A glutamate on a short helix was the landmark of this site on a DUF3577 domain-containing protein from Gammaproteobacteria. Nearby strands presented two arginines and two tyrosines, and the binder facing them was a nanobody. All structures and binding effects described here came from a prediction model, not from laboratory measurements.

Target sequence: MTTQTSTQYFNLHTTGIGYLNGIRQVQPKKGEPFWACRVAALTGSADKPEYRYFDMNIVGDETAKLVQRCQDAVEANKKVLISFVMSDLWVDTFTYSTNTQHHKKGDTGVALKGRLIRIKSIKIDGELRYQETRKDESA

Starting nanobody: QLQLVESGGGLVQAGGSLRLSCTASGSTYRMGWFRQGPGKEREFVASINTDGGSTYYVDSVKGRFTISRDNAKNTLYLQMNSLKSEDTAVYYCAAAVLDDPQLEYHWGKGTRVTVSS

Predicted structure:
Amino acid sequence: MTTQTSTQYFNLHTTGIGYLNGIRQVQPKKGEPFWACRVAALTGSADKPEYRYFDMNIVGDETAKLVQRCQDAVEANKKVLISFVMSDLWVDTFTYSTNTQHHKKGDTGVALKGRLIRIKSIKIDGELRYQETRKDESA
Amino acid sequence: QLQLVESGGGLVQAGGSLRLSCTASGSTYRMGWFRQGPGKEREFVASINTDGGSTYYVDSVKGRFTISRDNAKNTLYLQMNSLKSEDTAVYYCAAAVLDDPQLEYHWGKGTRVTVSS
Repeated sequence: MTTQTSTQYFNLHTTGIGYLNGIRQVQPKKGEPFWACRVAALTGSADKPEYRYFDMNIVGDETAKLVQRCQDAVEANKKVLISFVMSDLWVDTFTYSTNTQHHKKGDTGVALKGRLIRIKSIKIDGELRYQETRKDESA
Repeated sequence: QLQLVESGGGLVQAGGSLRLSCTASGSTYRMGWFRQGPGKEREFVASINTDGGSTYYVDSVKGRFTISRDNAKNTLYLQMNSLKSEDTAVYYCAAAVLDDPQLEYHWGKGTRVTVSS
């Protein structure tokens, strides 16, 4: 039996593939801790790929468990490639807290943000480790 | 630019202990230790996340090595107990910062650990 919830959401979704890193649990000043990660999303041609970096809040227990299963690989500096769905997409600004190669302390930085709502597949060092089982969704 | 300075290496007899330290010039998201033995590739040893409680170790050092960090001092520690000759290596401190979108590891110059029989 399907139960309809009282809340409907608009879907602003982005799909892509990218390298998973930055897996961490964040404790906000108020509220429950949540899992976060960074994805270096691939763009451009396969011959000359470019990256767009997204800091993502992870949504849902299943998605969080899948990301946490990758922690050992990420910590060991292995390449973890995911096929993903991100929702919402927004921009935050921040202030650099230290000098870096390209920025001075006090400079304004920009972070692309989103919600990681679904992982379709995971490869670690080129080897498939997870594949979502879904109906064929041919377009 | 993030700078990492290791200390605490030296010569020690098998079964002995050493404590390595690494001081970072700024805040880090993730810190860890890698090592490179003679004729070998650099290998992961241990890491610790910003929360201080999430630690990861290569199997060969579990129960013998303990990683810890002091975020107020930007300092990483590796307590190495029950040292074996196969632990002989140059130990490198590694760290990543969230301001770096690629989260690439920055590396120290290393500190030599020699374990004699």

Numbering runs sequentially along each chain, without an antibody scheme. At the start, that glutamate, target E75, was surrounded by binder R30, F44, S47 and Y56. The nanobody's third binding loop, CDR3, lay across target R24, R38 and Y53.

The first variant combined S47H, D99I and P101F, and predicted affinity decreased sharply. Binder S47, at the edge of CDR2, had hydrogen-bonded to target E75. In CDR3, D99 had grazed the target around Y96, while P101 had rested on target Y53 and bonded to R38 through its backbone. No reliable pose emerged, and the three effects could not be separated.

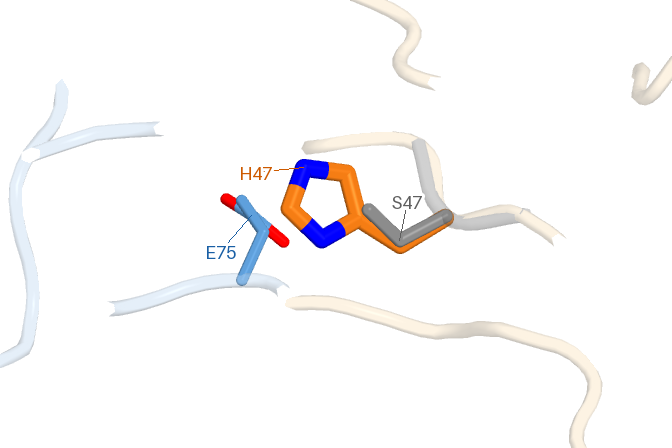
S47H near target E75, laid onto the earlier design's pose, with the old side chain gray, the new one orange and the target blue. Here and below, any dashes link polar atoms that lie close in one sampled model; the text follows the consensus of the predictions, so the two can differ.

Y105D, late in CDR3, was strongly disfavored by the calculation. The tyrosine had packed against target N77, and the variant could not be placed with confidence. A small, charged aspartate probably could not supply the broad surface of the ring.

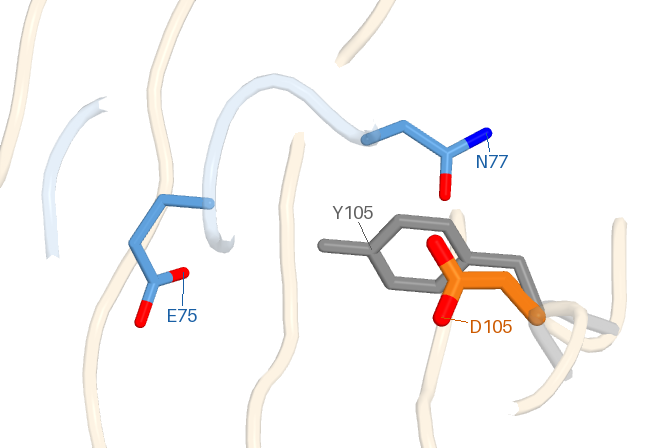
Y105D beside target E75 and N77, overlaid on the earlier pose.

With S47D, predicted affinity also fell steeply. The serine's hydrogen-bond partner had been target E75, so the substitution would have brought two negative charges together. Repulsion was a likely cause, although the new pose was too uncertain to show it.

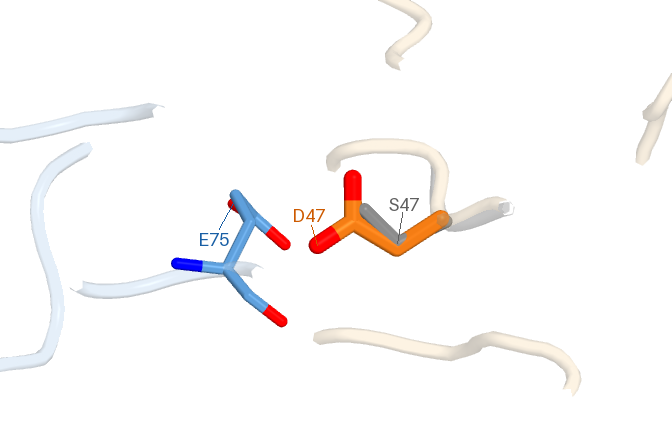
S47D and target E75, with the variant laid onto the earlier pose.

S47R put the opposite charge there and was disfavored too, though less severely. Arginine might have paired with target E75, but no dependable arrangement replaced the serine's hydrogen bond. Together, the substitutions at this position suggested a need for a small, neutral side chain.

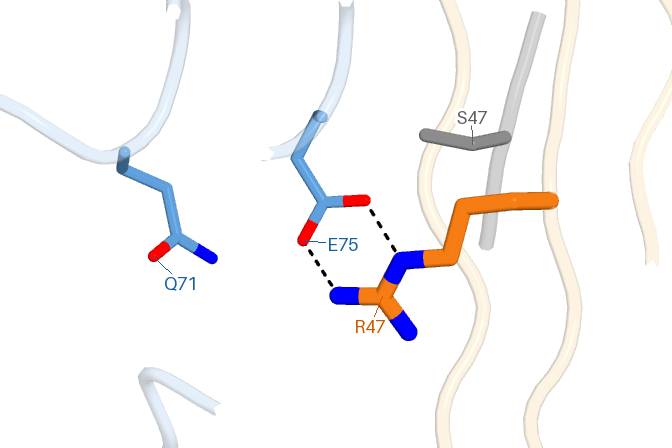
S47R with target Q71 and E75.

D99F brought a large decrease in predicted affinity. The aspartate had only brushed target F94, Y96, S97 and T98, and the phenylalanine variant had no trustworthy pose. Such faint contacts did not explain so large a loss.

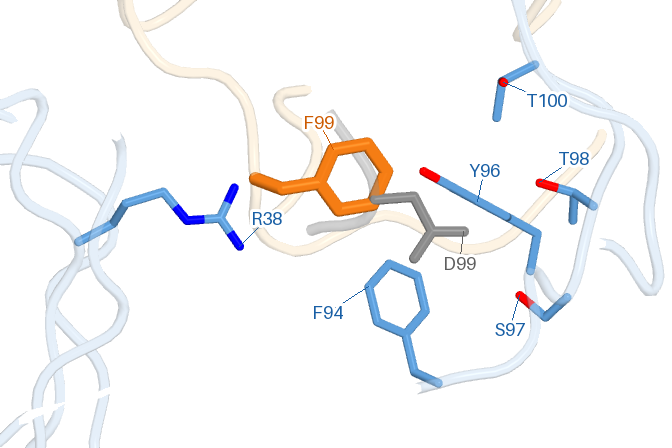
D99F on the earlier pose, among target R38, F94, Y96, S97, T98 and T100.

Next door, L98R left predicted affinity about the same. Leucine had packed against target R24 and made a backbone hydrogen bond to R38, whereas arginine only skimmed R38. Elsewhere, binder F34 gained contact with target A76, and binder Y29 lost its hydrogen bond to the target I23 backbone. These shifts may have offset one another, and the substitution was not kept.

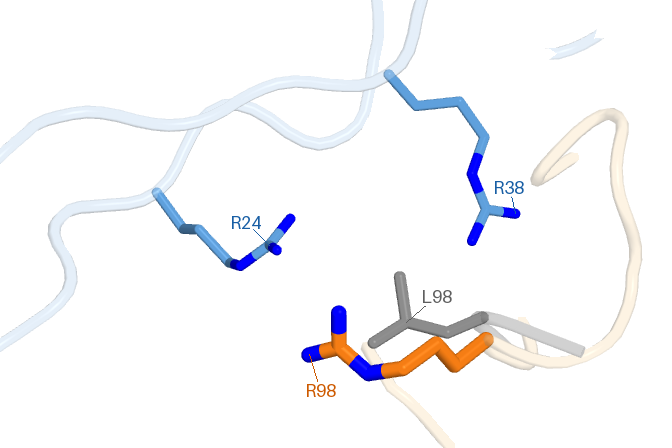
L98R alongside target R24 and R38.

The calculation disfavored Y29T, in CDR1. The tyrosine had lain against target G22 and R24 while hydrogen-bonding to the backbone of I23. Threonine gave no clear binding mode, perhaps because it was too short to cover that surface.

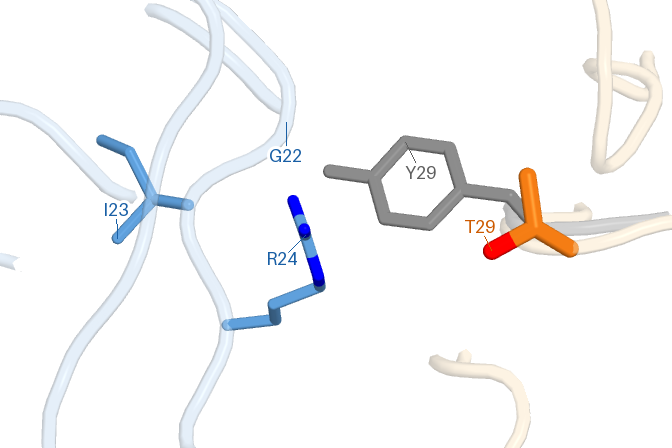
Y29T with target G22, I23 and R24.

Q102L, in CDR3, was neither favored nor disfavored. Both side chains packed against target Y53, suggesting that this contact did not depend on glutamine's amide. The starting nanobody remained the best design so far.

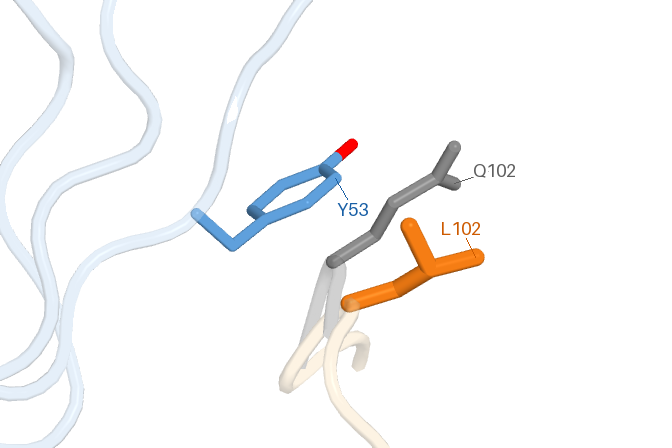
Q102L next to target Y53.

Predicted affinity dropped heavily with D99W. The aspartate's light contacts around target Y96 gave way to an uncertain pose, as they had with phenylalanine. Large rings may have crowded this spot, or the aspartate may have helped shape CDR3.

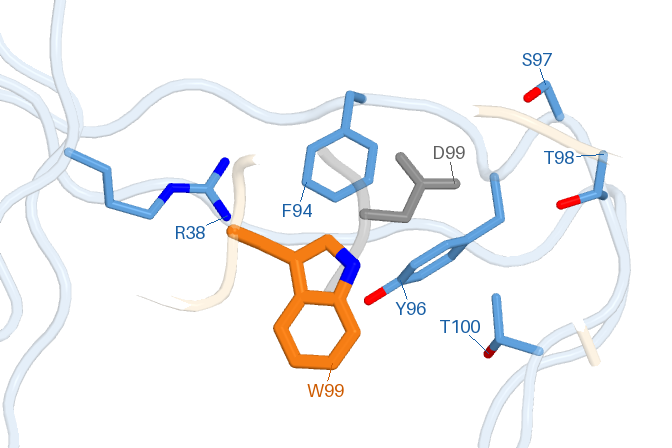
D99W overlaid on the earlier pose, with target R38, F94, Y96, S97, T98 and T100.

R30G, in CDR1, was strongly disfavored. The arginine had hydrogen-bonded to target N21, and had both packed against E75 and formed a salt bridge with it. Glycine has no side chain for these jobs and adds flexibility, which probably explained why no convincing complex was predicted.

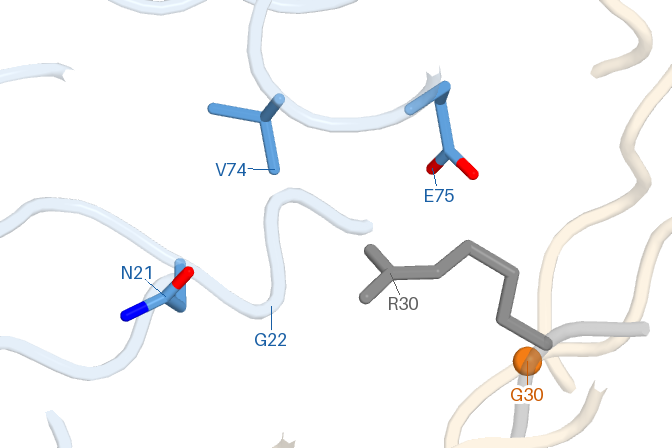
R30G with target N21, G22, V74 and E75.

Three CDR3 substitutions together, D99R, P101I and L103Y, decreased predicted affinity. Binder L103 had packed against target N21 and R38, P101 had met target R38 and Y53, and D99 had made only glancing contacts. A new positive charge near target R38, a looser backbone or added bulk could each have mattered, but the unreliable pose left this open.

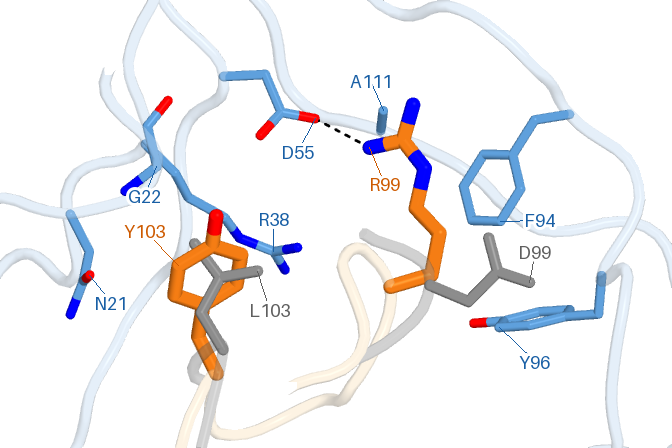
D99R and L103Y among target N21, G22, R38, D55, F94, Y96 and A111.

Y29W was favored by the calculation and became the best design so far. Tryptophan kept the packing on target G22 and R24 but gave up the hydrogen bond to I23, while binder D99 settled against target F94. Read alongside Y29T, this suggested that a broad aromatic face mattered more here than a hydroxyl group.

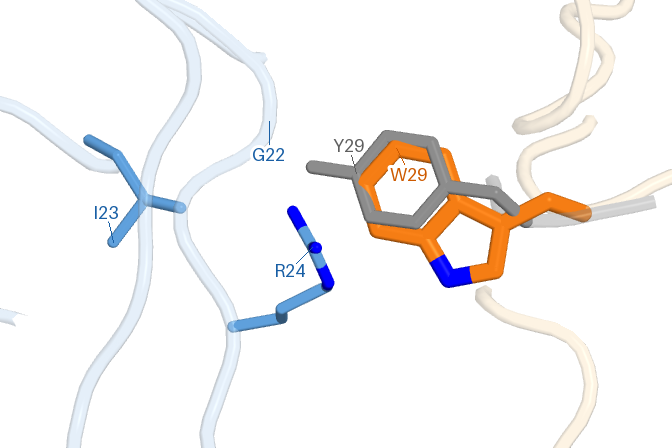
Y29W beside target G22, I23 and R24.

On that background, W29T, N49K and L103S together decreased predicted affinity greatly. They removed the ring lying on target G22 and R24, replaced a CDR2 asparagine that grazed target E75, and shortened the leucine touching target N21 and R38. The pose became doubtful. Lost packing was a plausible reason, though no single substitution could be blamed.

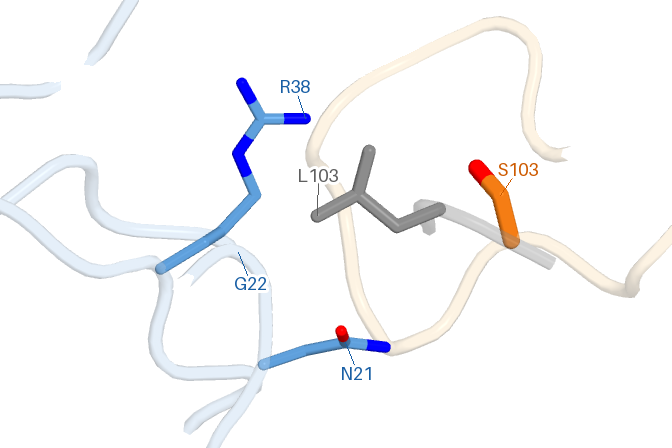
L103S on the earlier pose, near target N21, G22 and R38.

Predicted affinity increased with V97D, which joined W29 in the best design so far. This CDR3 valine had lightly touched target T98 and T100, and the aspartate brushed only T98. Binder R30 also lost its packing against target E75, while keeping the salt bridge. The contacts did not account for the gain.

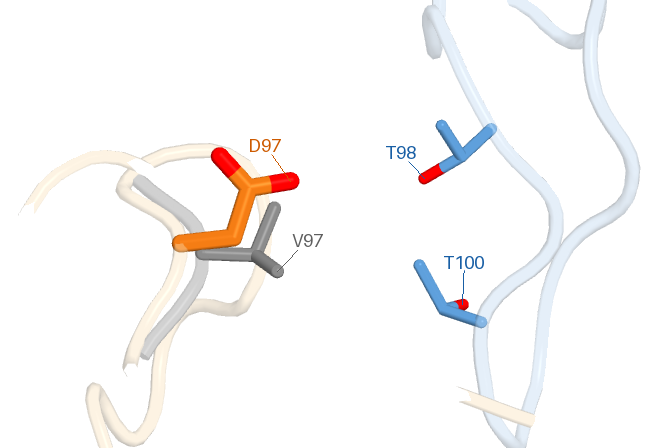
V97D with target T98 and T100.

The combination of N49R, Q102S and H106S was favored, and all three were carried forward. Binder N49 had by then lacked any steady target contact, but arginine packed against target E75, formed a salt bridge with it and hydrogen-bonded to the I23 backbone. Binder S102 still rested on target Y53, and position 106 had no lasting contact before or after. The arginine offered the most visible explanation, but it was never tested alone.

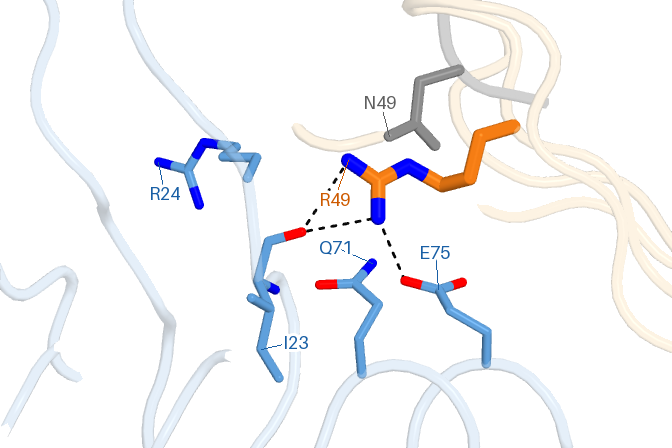
N49R among target I23, R24, Q71 and E75.

Adding L98E caused a steep decrease in predicted affinity. The leucine's packing on target R24 and its backbone bond to R38 vanished, and glutamate found no stable partner. Binder W29 also lost target R24, and binder D100 lost its backbone bond to target R38. An acid might have seemed suited to two arginines, but in a loop already carrying D97, D99 and D100, another negative charge may have disturbed the conformation.

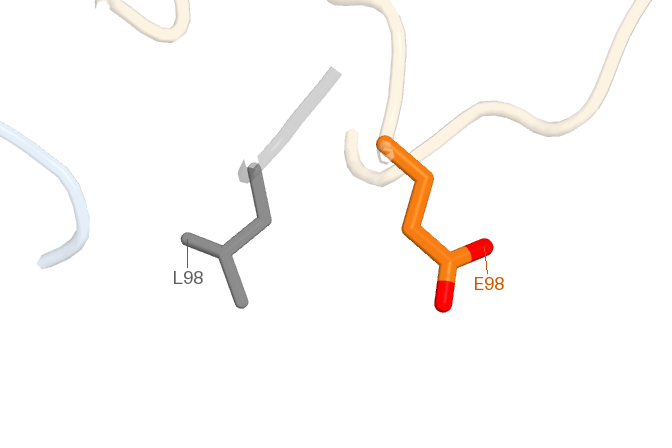
L98E, with the old binder laid onto the new pose.

The overall best design therefore carried Y29W, N49R, V97D, Q102S and H106S. The calculation strongly favored it over the start and modelled its interface with confidence.

Final nanobody: QLQLVESGGGLVQAGGSLRLSCTASGSTWRMGWFRQGPGKEREFVASIRTDGGSTYYVDSVKGRFTISRDNAKNTLYLQMNSLKSEDTAVYYCAAADLDDPSLEYSWGKGTRVTVSS

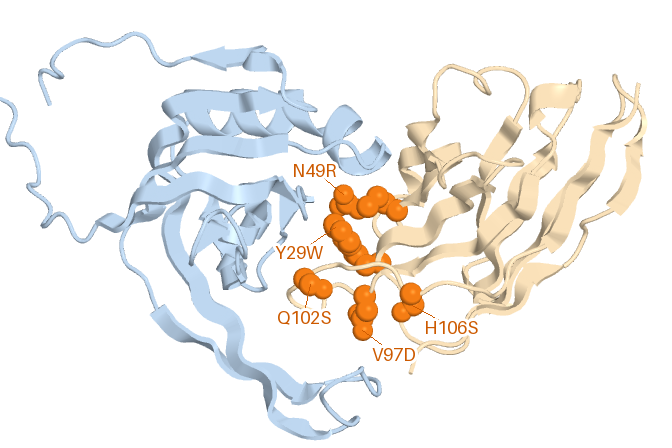
The whole final complex, with the target pale blue, the binder pale orange and the side chains that differ from the start as orange spheres.

For this target, the predictions favored a binder that surrounded E75, with arginines at binder positions 30 and 49, a small serine at 47, and packing from F44 and Y56. They also favored a large aromatic at binder position 29 against target G22 and R24, and tyrosine at 105 against target N77. In CDR3, the preferred design held target R38 through the backbones of L98, D100 and P101, packed L103 beside it, and hydrogen-bonded D99 to target S97. Binder position 102 tolerated different side chains, and 97 did better with aspartate than valine. The changes to avoid, by these predictions, were a charge of either sign at 47, an acid at 98 or 105, a bulky ring at 99, and a much smaller residue at 29 or 30.